Side-chain replacements in a minibinder against Persicobacter S-adenosylmethionine decarboxylase proenzyme

Target: MNSFFPPKGKHLLLDLSNCTKPLLNDAAEVELILKQVAEESGATIVSSFIHQFKPVGVSGVIVIQESHLSIHTWPEEGFASFDFYSCGDSVDLEGSVERLVKAFEGEIHEMKIIDRGFVPSDHD

Starting binder (74 residues): GYSEEEKDEFAAFIIEIFAQMSQMARERGKDNAEALKEFLEFIKDLHEKNPELFDDDFEEKIDEMEEYYEENFG

The site was a face of the target's β-sheet, with hydrophobic Phe49, Val61, Val63 and loop residue Phe53 bordered by more polar side chains. The binder lay against it with helix 1 (including positions 5–28) and helix 2 (including 30–46). All structures and binding outcomes here were computed, not measured. Each design was compared with the parent sequence, the best so far. Replaced residues are always the binder's, and the residues they contact are the target's.

1. E6Y/E9D/F42I. Glu6 had touched target Cys87, Glu9 had bonded to Tyr85 and Arg116, and Phe42 had covered Ser47, Ser48, Phe49 and Val63. Predicted affinity decreased sharply. Tyr6 found new partners and Asp9 kept its bonds, but Ile42 reached only target Phe49, suggesting that it was too short for this patch.

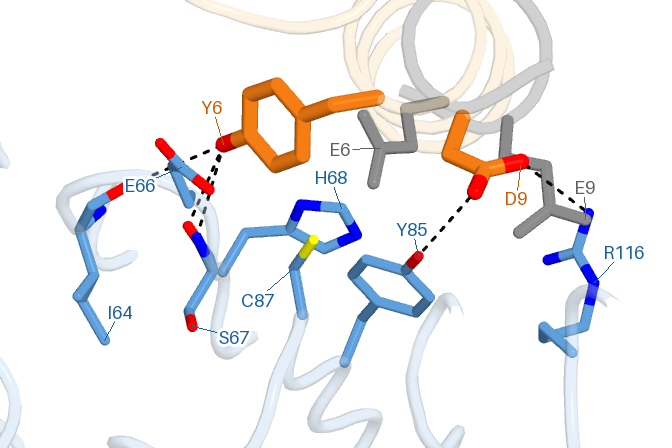
E6Y/E9D near target Tyr85, Cys87 and Arg116, with old side chains gray, new ones orange and target residues blue. In every panel, a dashed line is a polar contact in that particular model; the text goes by what most predictions agree on, which may be fewer bonds.

2. E9A/F13L/A35P. Glu9 had formed a salt bridge with target Arg116, Phe13 had rested on Val61, His68 and Ser70, and Ala35 on His51 and Phe53. The design ranked far worse. Ala9 lost the bridge, Leu13 retained only target His68, and proline may have strained helix 2.

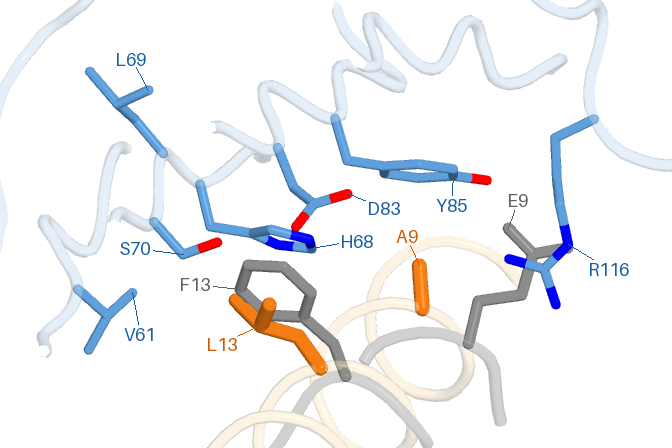
F13L/E9A near target Val61, His68 and Arg116.

3. E6I/F13K/M21I. Glu6 had met target Cys87, Phe13 the Val61 patch, and Met21 both Phe49 and Phe53. The combination was predicted to be neutral and was not kept. Ile6 added target Glu66, while Ile21 lost Phe49. Lys13 gave up target Val61 but formed a salt bridge with Asp83, possibly compensating.

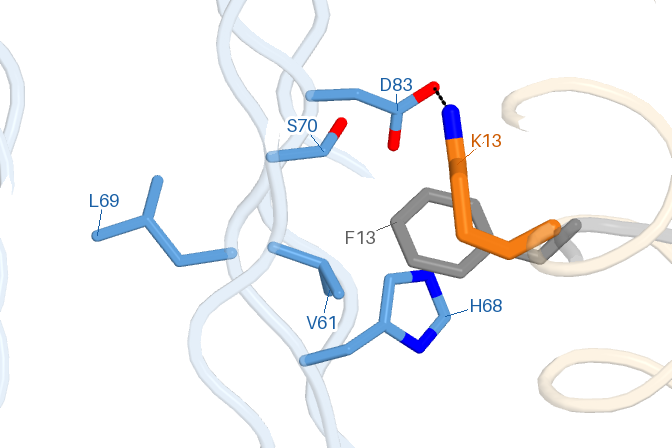
F13K near target His68, Ser70 and Asp83.

4. Y2E/E5Q/L46H. Tyr2 had grazed target Gln65 and Glu66, Glu5 had no stable partner, and Leu46 had leaned on Val63. The set was predicted to be strongly deleterious. His46 hydrogen-bonded to target Ser47, but the binder shifted and its Arg28 lost a backbone bond to Val56. A polar ring may suit the Val63 patch poorly.

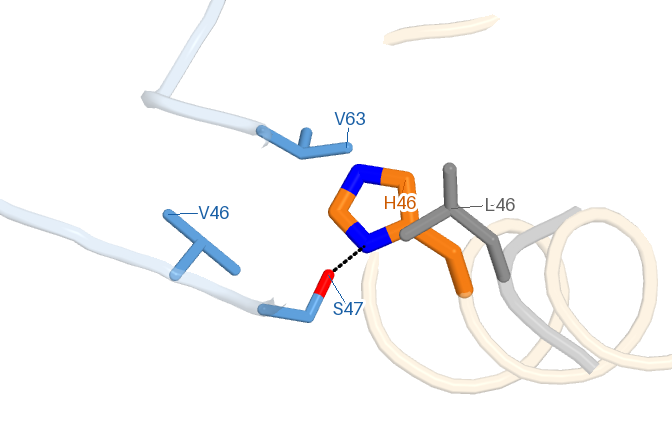
L46H near target Val46, Ser47 and Val63.

5. F10H/F13R/N32H/F42L. The phenylalanines had covered the surface around target Val61 and Val63, and Asn32 had bonded to the Lys54 backbone. The design ranked much worse, with no reliable placement on the target. Removing so much hydrophobic surface at once was a plausible cause.

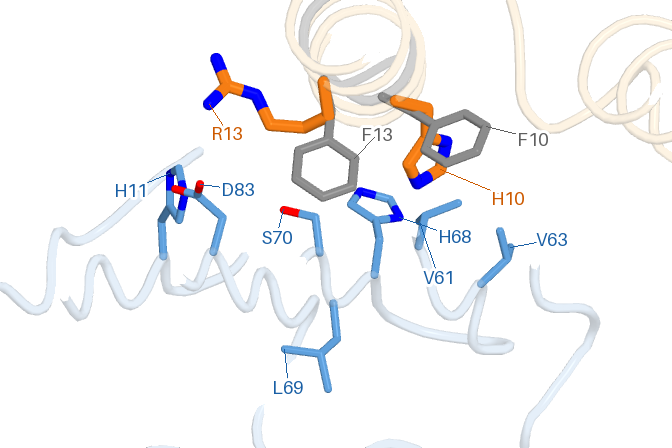
F13R/F10H laid onto the parent's pose, near target Val61, Val63 and His68.

6. I17M/Q20V/F39L. Ile17 had touched target Val61, Gln20 had touched His72, and Phe39 had met Phe49. Predicted affinity increased, and this became the parent sequence. Val20 and Leu39 kept those partners, while Met17 extended to target Phe49 and Gly60. The longer chain probably filled space above the glycine, although its contribution was not isolated.

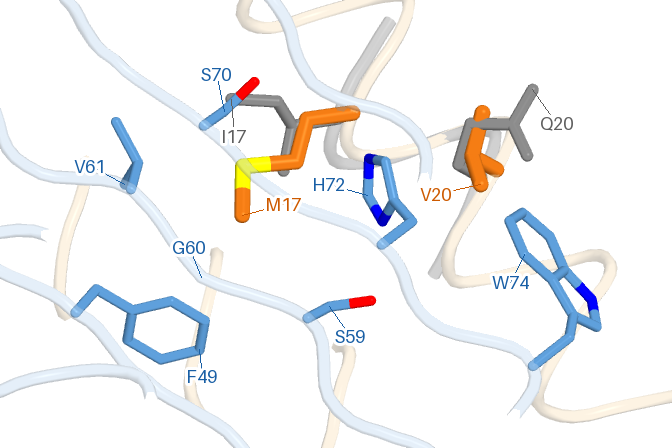
I17M/Q20V near target Phe49, Gly60, Val61 and His72.

7. F13T/A25T/R28E. Phe13 had covered target Val61, Ala25 had brushed Phe53, and Arg28 had bonded to Glu76 and the Val56 backbone. Predicted affinity decreased greatly, and the binder's position became uncertain. Threonine at 13 offered little packing surface, and Glu28 would likely repel target Glu76.

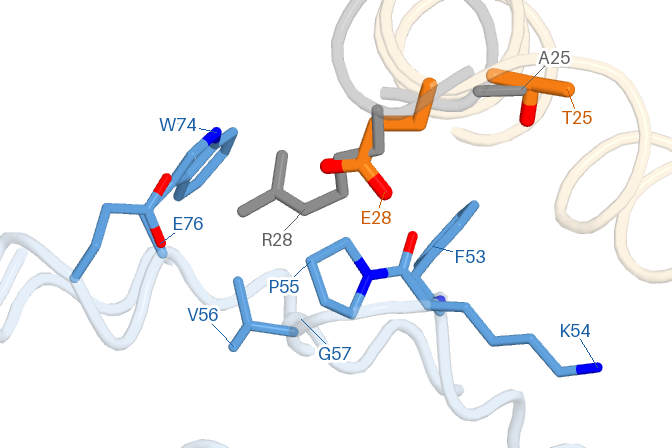
R28E/A25T laid onto the parent's pose, near target Phe53, Val56 and Glu76.

8. E5A/M21Q/F42Y. Glu5 had been peripheral, Met21 had nestled among target Phe49, His51, Phe53 and Ser59, and Phe42 had spanned Ser47 to Val63. The result ranked far worse. Gln21 held only target Ser59, and Tyr42 traded Val63 for a hydrogen bond to Ser47. Polar groups apparently could not replace the lost packing.

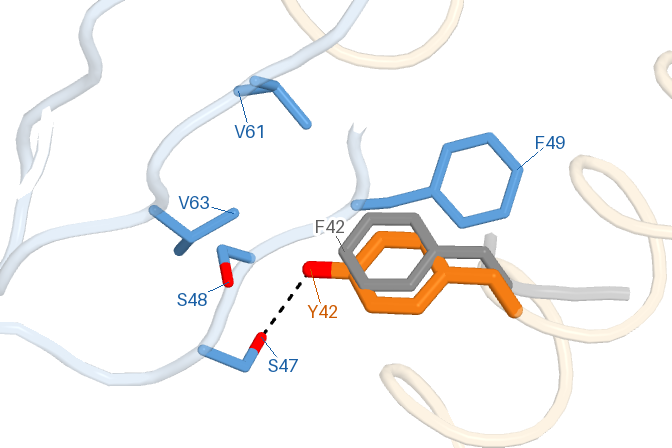
F42Y near target Ser47, Phe49 and Val63.

9. F13Y/E34V/L46I. Phe13 had lain on target Val61, His68 and Ser70, Glu34 had skimmed His51, and Leu46 had touched Val63. These replacements were predicted to be highly deleterious. Yet Tyr13 added a hydrogen bond to target Ser70, and Ile46 added Ser47, so contacts did not explain the loss. Both Val34 and Ile46 were β-branched, which may have weakened helix 2.

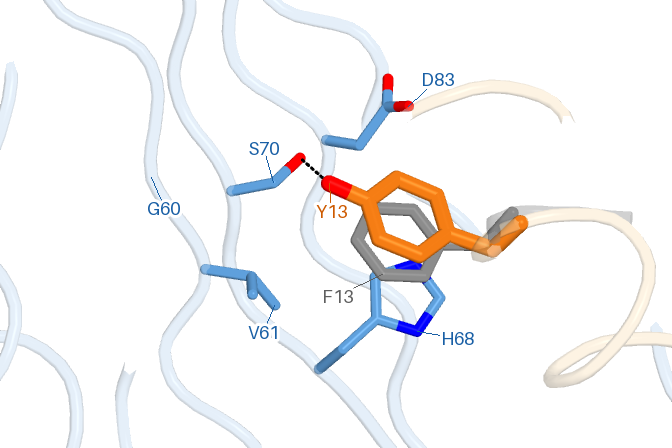
F13Y near target Val61, His68 and Ser70.

10. A25Y/E38S/F42Y. Ala25 had lain just within reach of target Phe53, Glu38 had hydrogen-bonded to His51, and Phe42 had reached Val63. The design ranked worse. Tyr25 gained packing on target Phe53 and Trp74 as well as backbone bonds, but Ser38 lost the His51 bond. Binder Tyr42 and Leu46 both left target Val63, perhaps outweighing the gains.

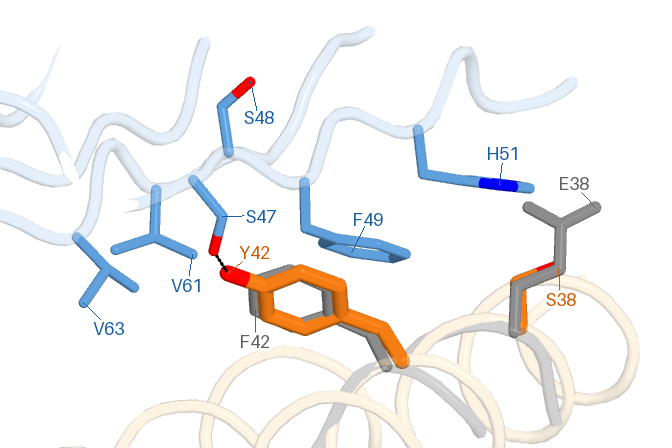
F42Y/E38S near target Phe49, His51 and Val63.

11. R28V/L39V/F42R. Arg28 had paired with target Glu76, while Leu39 and Phe42 had shared Phe49. Predicted affinity decreased steeply, and no dependable complex emerged. Valine could not bond to the glutamate, and Arg42 would have brought charge onto a largely hydrophobic patch.

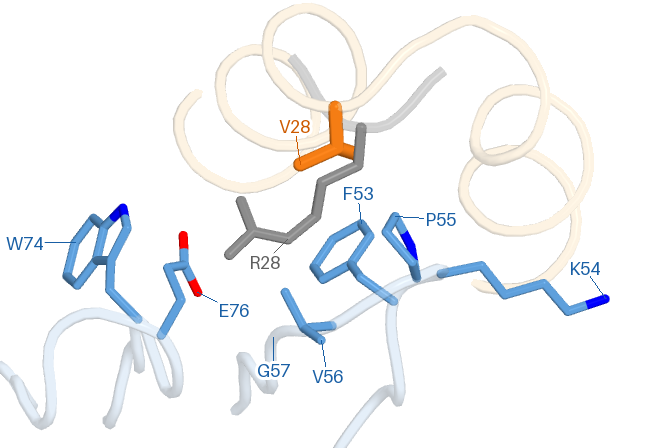
R28V near target Phe53, Val56 and Glu76.

12. A25L/A35L/L39R. Ala25 had sat near target Phe53, Ala35 against His51 and Phe53, and Leu39 against Phe49. This design ranked far worse and had no well-defined binding position. Crowding at 35 or a buried charge at 39 could have been responsible.

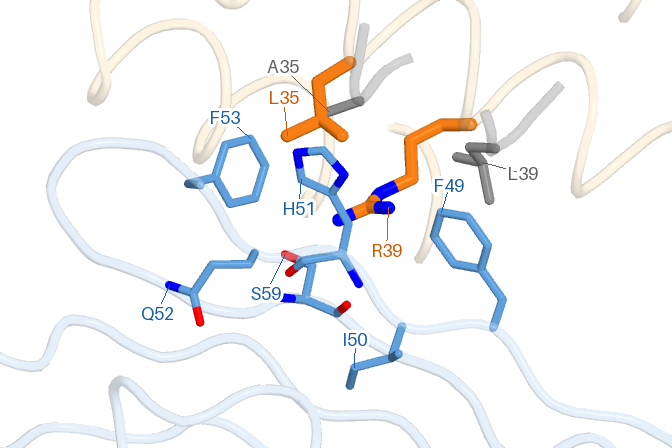
A35L/L39R laid onto the parent's pose, near target Phe49, His51 and Phe53.

13. M17F/A25I/E38Q/L53K. Met17 had covered target Phe49, Gly60 and Val61, and Glu38 had bonded to His51. Ala25 had grazed target Phe53, and the binder's loop residue Leu53 had grazed Val63. The set was predicted to be beneficial and became the parent sequence. Phe17 additionally reached target Ser59, Ser70 and His72, and Lys53 bonded to the Ile64 and Gln65 backbone. Ile25 and Gln38 made little contact, so the broad ring and the lysine were the likelier contributors.

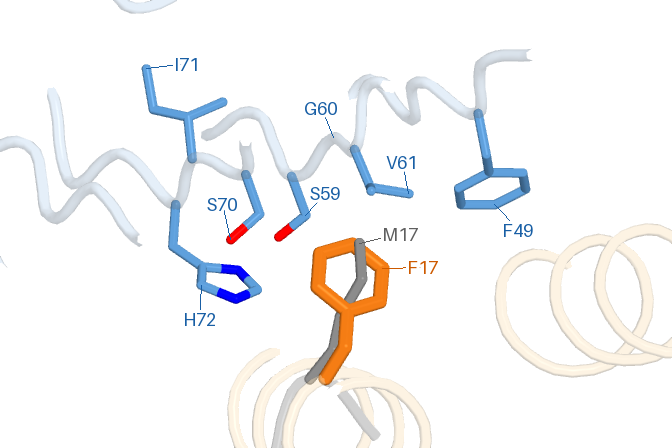
M17F near target Phe49, Gly60, Val61, Ser70 and His72.

14. Y2H/E9D/A35G/F42L. Tyr2 had bonded to the backbone of target Gln65, Glu9 had paired with Arg116, Ala35 had touched His51, and Phe42 had spanned Ser47 to Val63. Predicted affinity decreased markedly. Asp9 preserved the salt bridge, but His2 disengaged and Gly35 may have loosened its helix. Leu42, like isoleucine earlier, held only target Phe49.

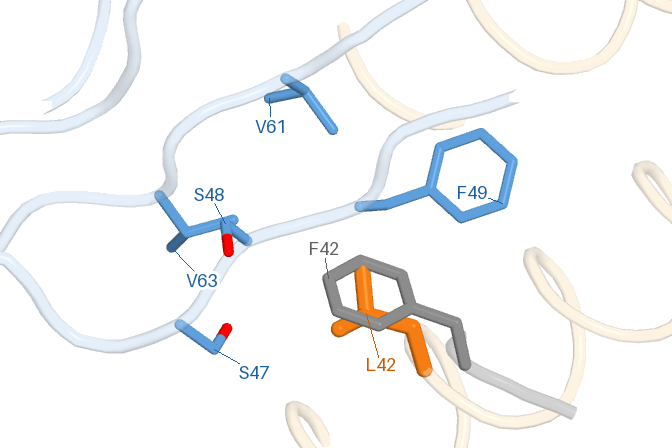
F42L near target Ser47, Phe49 and Val63.

15. M24R/R28Y/K30D. Met24 had rested on target Phe53, His72 and Trp74, Arg28 had bonded to Val56 and Glu76, and Lys30 had no lasting contact. The design ranked about the same, so the parent stayed. Tyr28 hydrogen-bonded to target Glu76, and Arg24 to Ser59 and the Val58 and Thr73 backbone, perhaps offsetting the lost salt bridge.

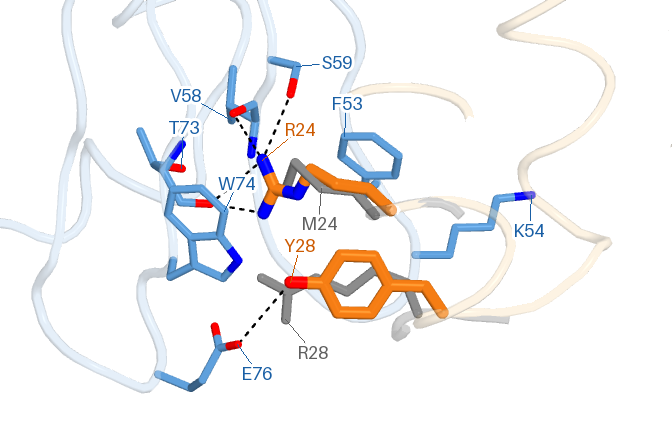
R28Y/M24R near target Val58, Ser59, Thr73 and Glu76.

16. M21Q/F42Q/L46V. Met21 and Phe42 had both packed against target Phe49, and Leu46 against Val63. The combination was predicted to be severely deleterious, leaving the binding mode unresolved. The amides and shorter valine probably weakened hydrophobic packing from both helices.

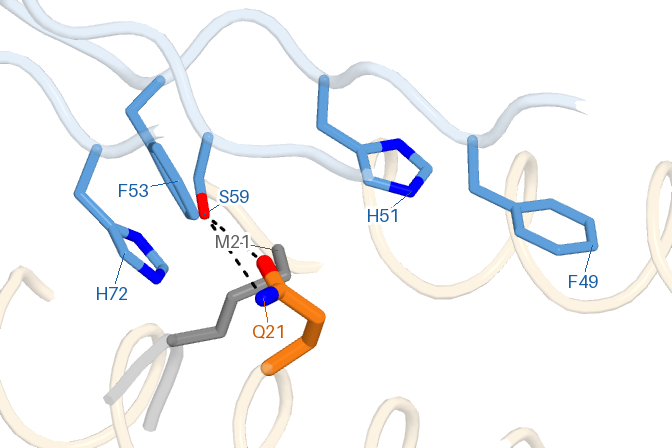
M21Q near target Phe49, His51 and Phe53.

17. F10Q/M21Y/N32Y. Phe10 had touched target Val63 and Ser67, Met21 had fitted between Phe49 and Phe53, and Asn32 had bonded to the Lys54 backbone. The design ranked much worse and could not be placed reliably. Gln10 removed a hydrophobic ring, and the tyrosines may have crowded target Phe53.

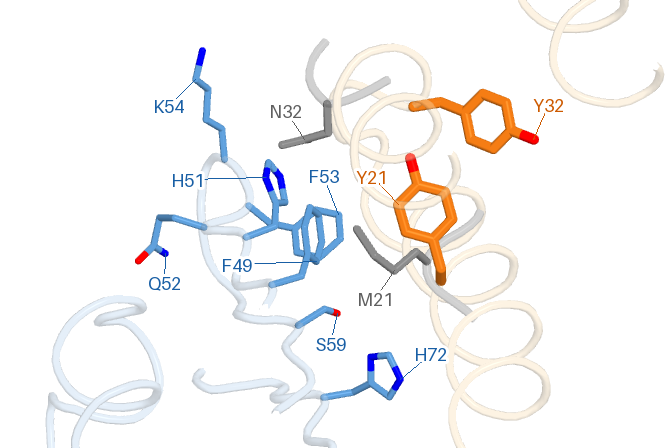
M21Y/N32Y laid onto the parent's pose, near target Phe49, Phe53 and Lys54.

18. E5Q/R28Y/L39Q/F42L. Glu5 had brushed target Arg116, Arg28 had engaged Glu76, and Leu39 and Phe42 had flanked Phe49. Predicted affinity decreased sharply, with no trustworthy arrangement of the complex. Tyr28 had been tolerated alongside Arg24, so weaker packing at 39 and 42 seemed the likelier cause.

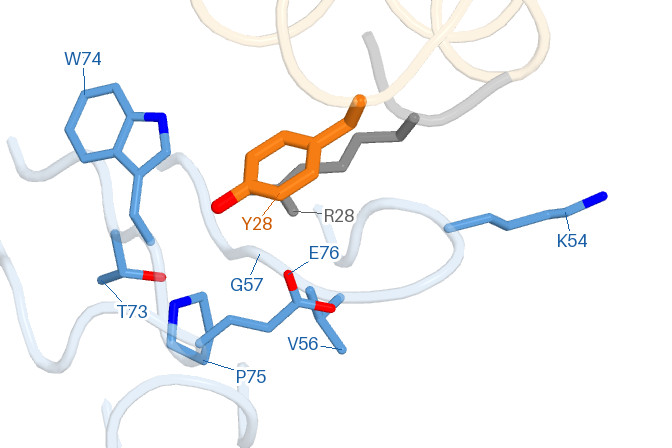
R28Y near target Val56, Trp74 and Glu76.

Design 13 was the best overall and ranked far better than the start, with a confidently predicted interface. It carried M17F/Q20V/A25I/E38Q/F39L/L53K, position 17 having passed through methionine.

Final binder: GYSEEEKDEFAAFIIEFFAVMSQMIRERGKDNAEALKQLLEFIKDLHEKNPEKFDDDFEEKIDEMEEYYEENFG

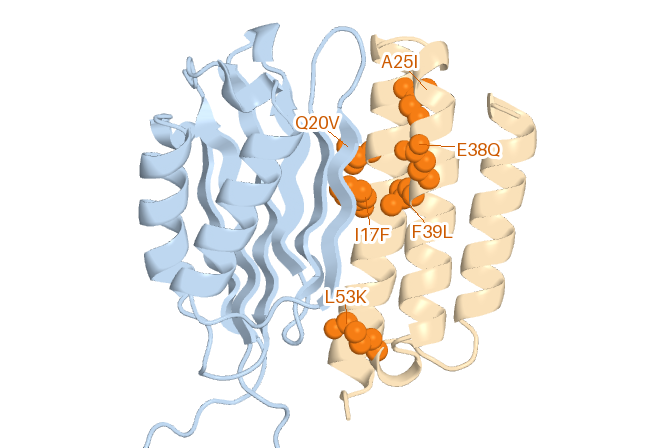
The final complex, with the target pale blue, the binder pale orange and side chains differing from the start as orange spheres.

The predictions favored broad hydrophobic coverage of target Phe49, Val61 and Val63, though no replacement was tested alone. Both improvements put a longer or broader nonpolar side chain at binder position 17, over target Gly60, ending with phenylalanine. Every design that replaced binder Phe42 ranked worse, even with tyrosine. Binder Phe10, Phe13, Met21, Leu39 and Leu46 completed this surface, with small Ala35 beside target His51. Lys13, paired with target Asp83, and Ile21 were tolerated together.

At the rim, the predictions favored an acidic binder residue at 9 for target Arg116, a hydrogen-bond donor such as Arg28 for Glu76, and backbone bonds from binder Asn32 and Lys53. They disfavored designs with smaller or polar side chains at 10 and 42, glutamine or tyrosine at 21, polar residues at 39, or proline, glycine or leucine at 35. Extra hydrogen bonds did not appear to repay lost packing on target Val63.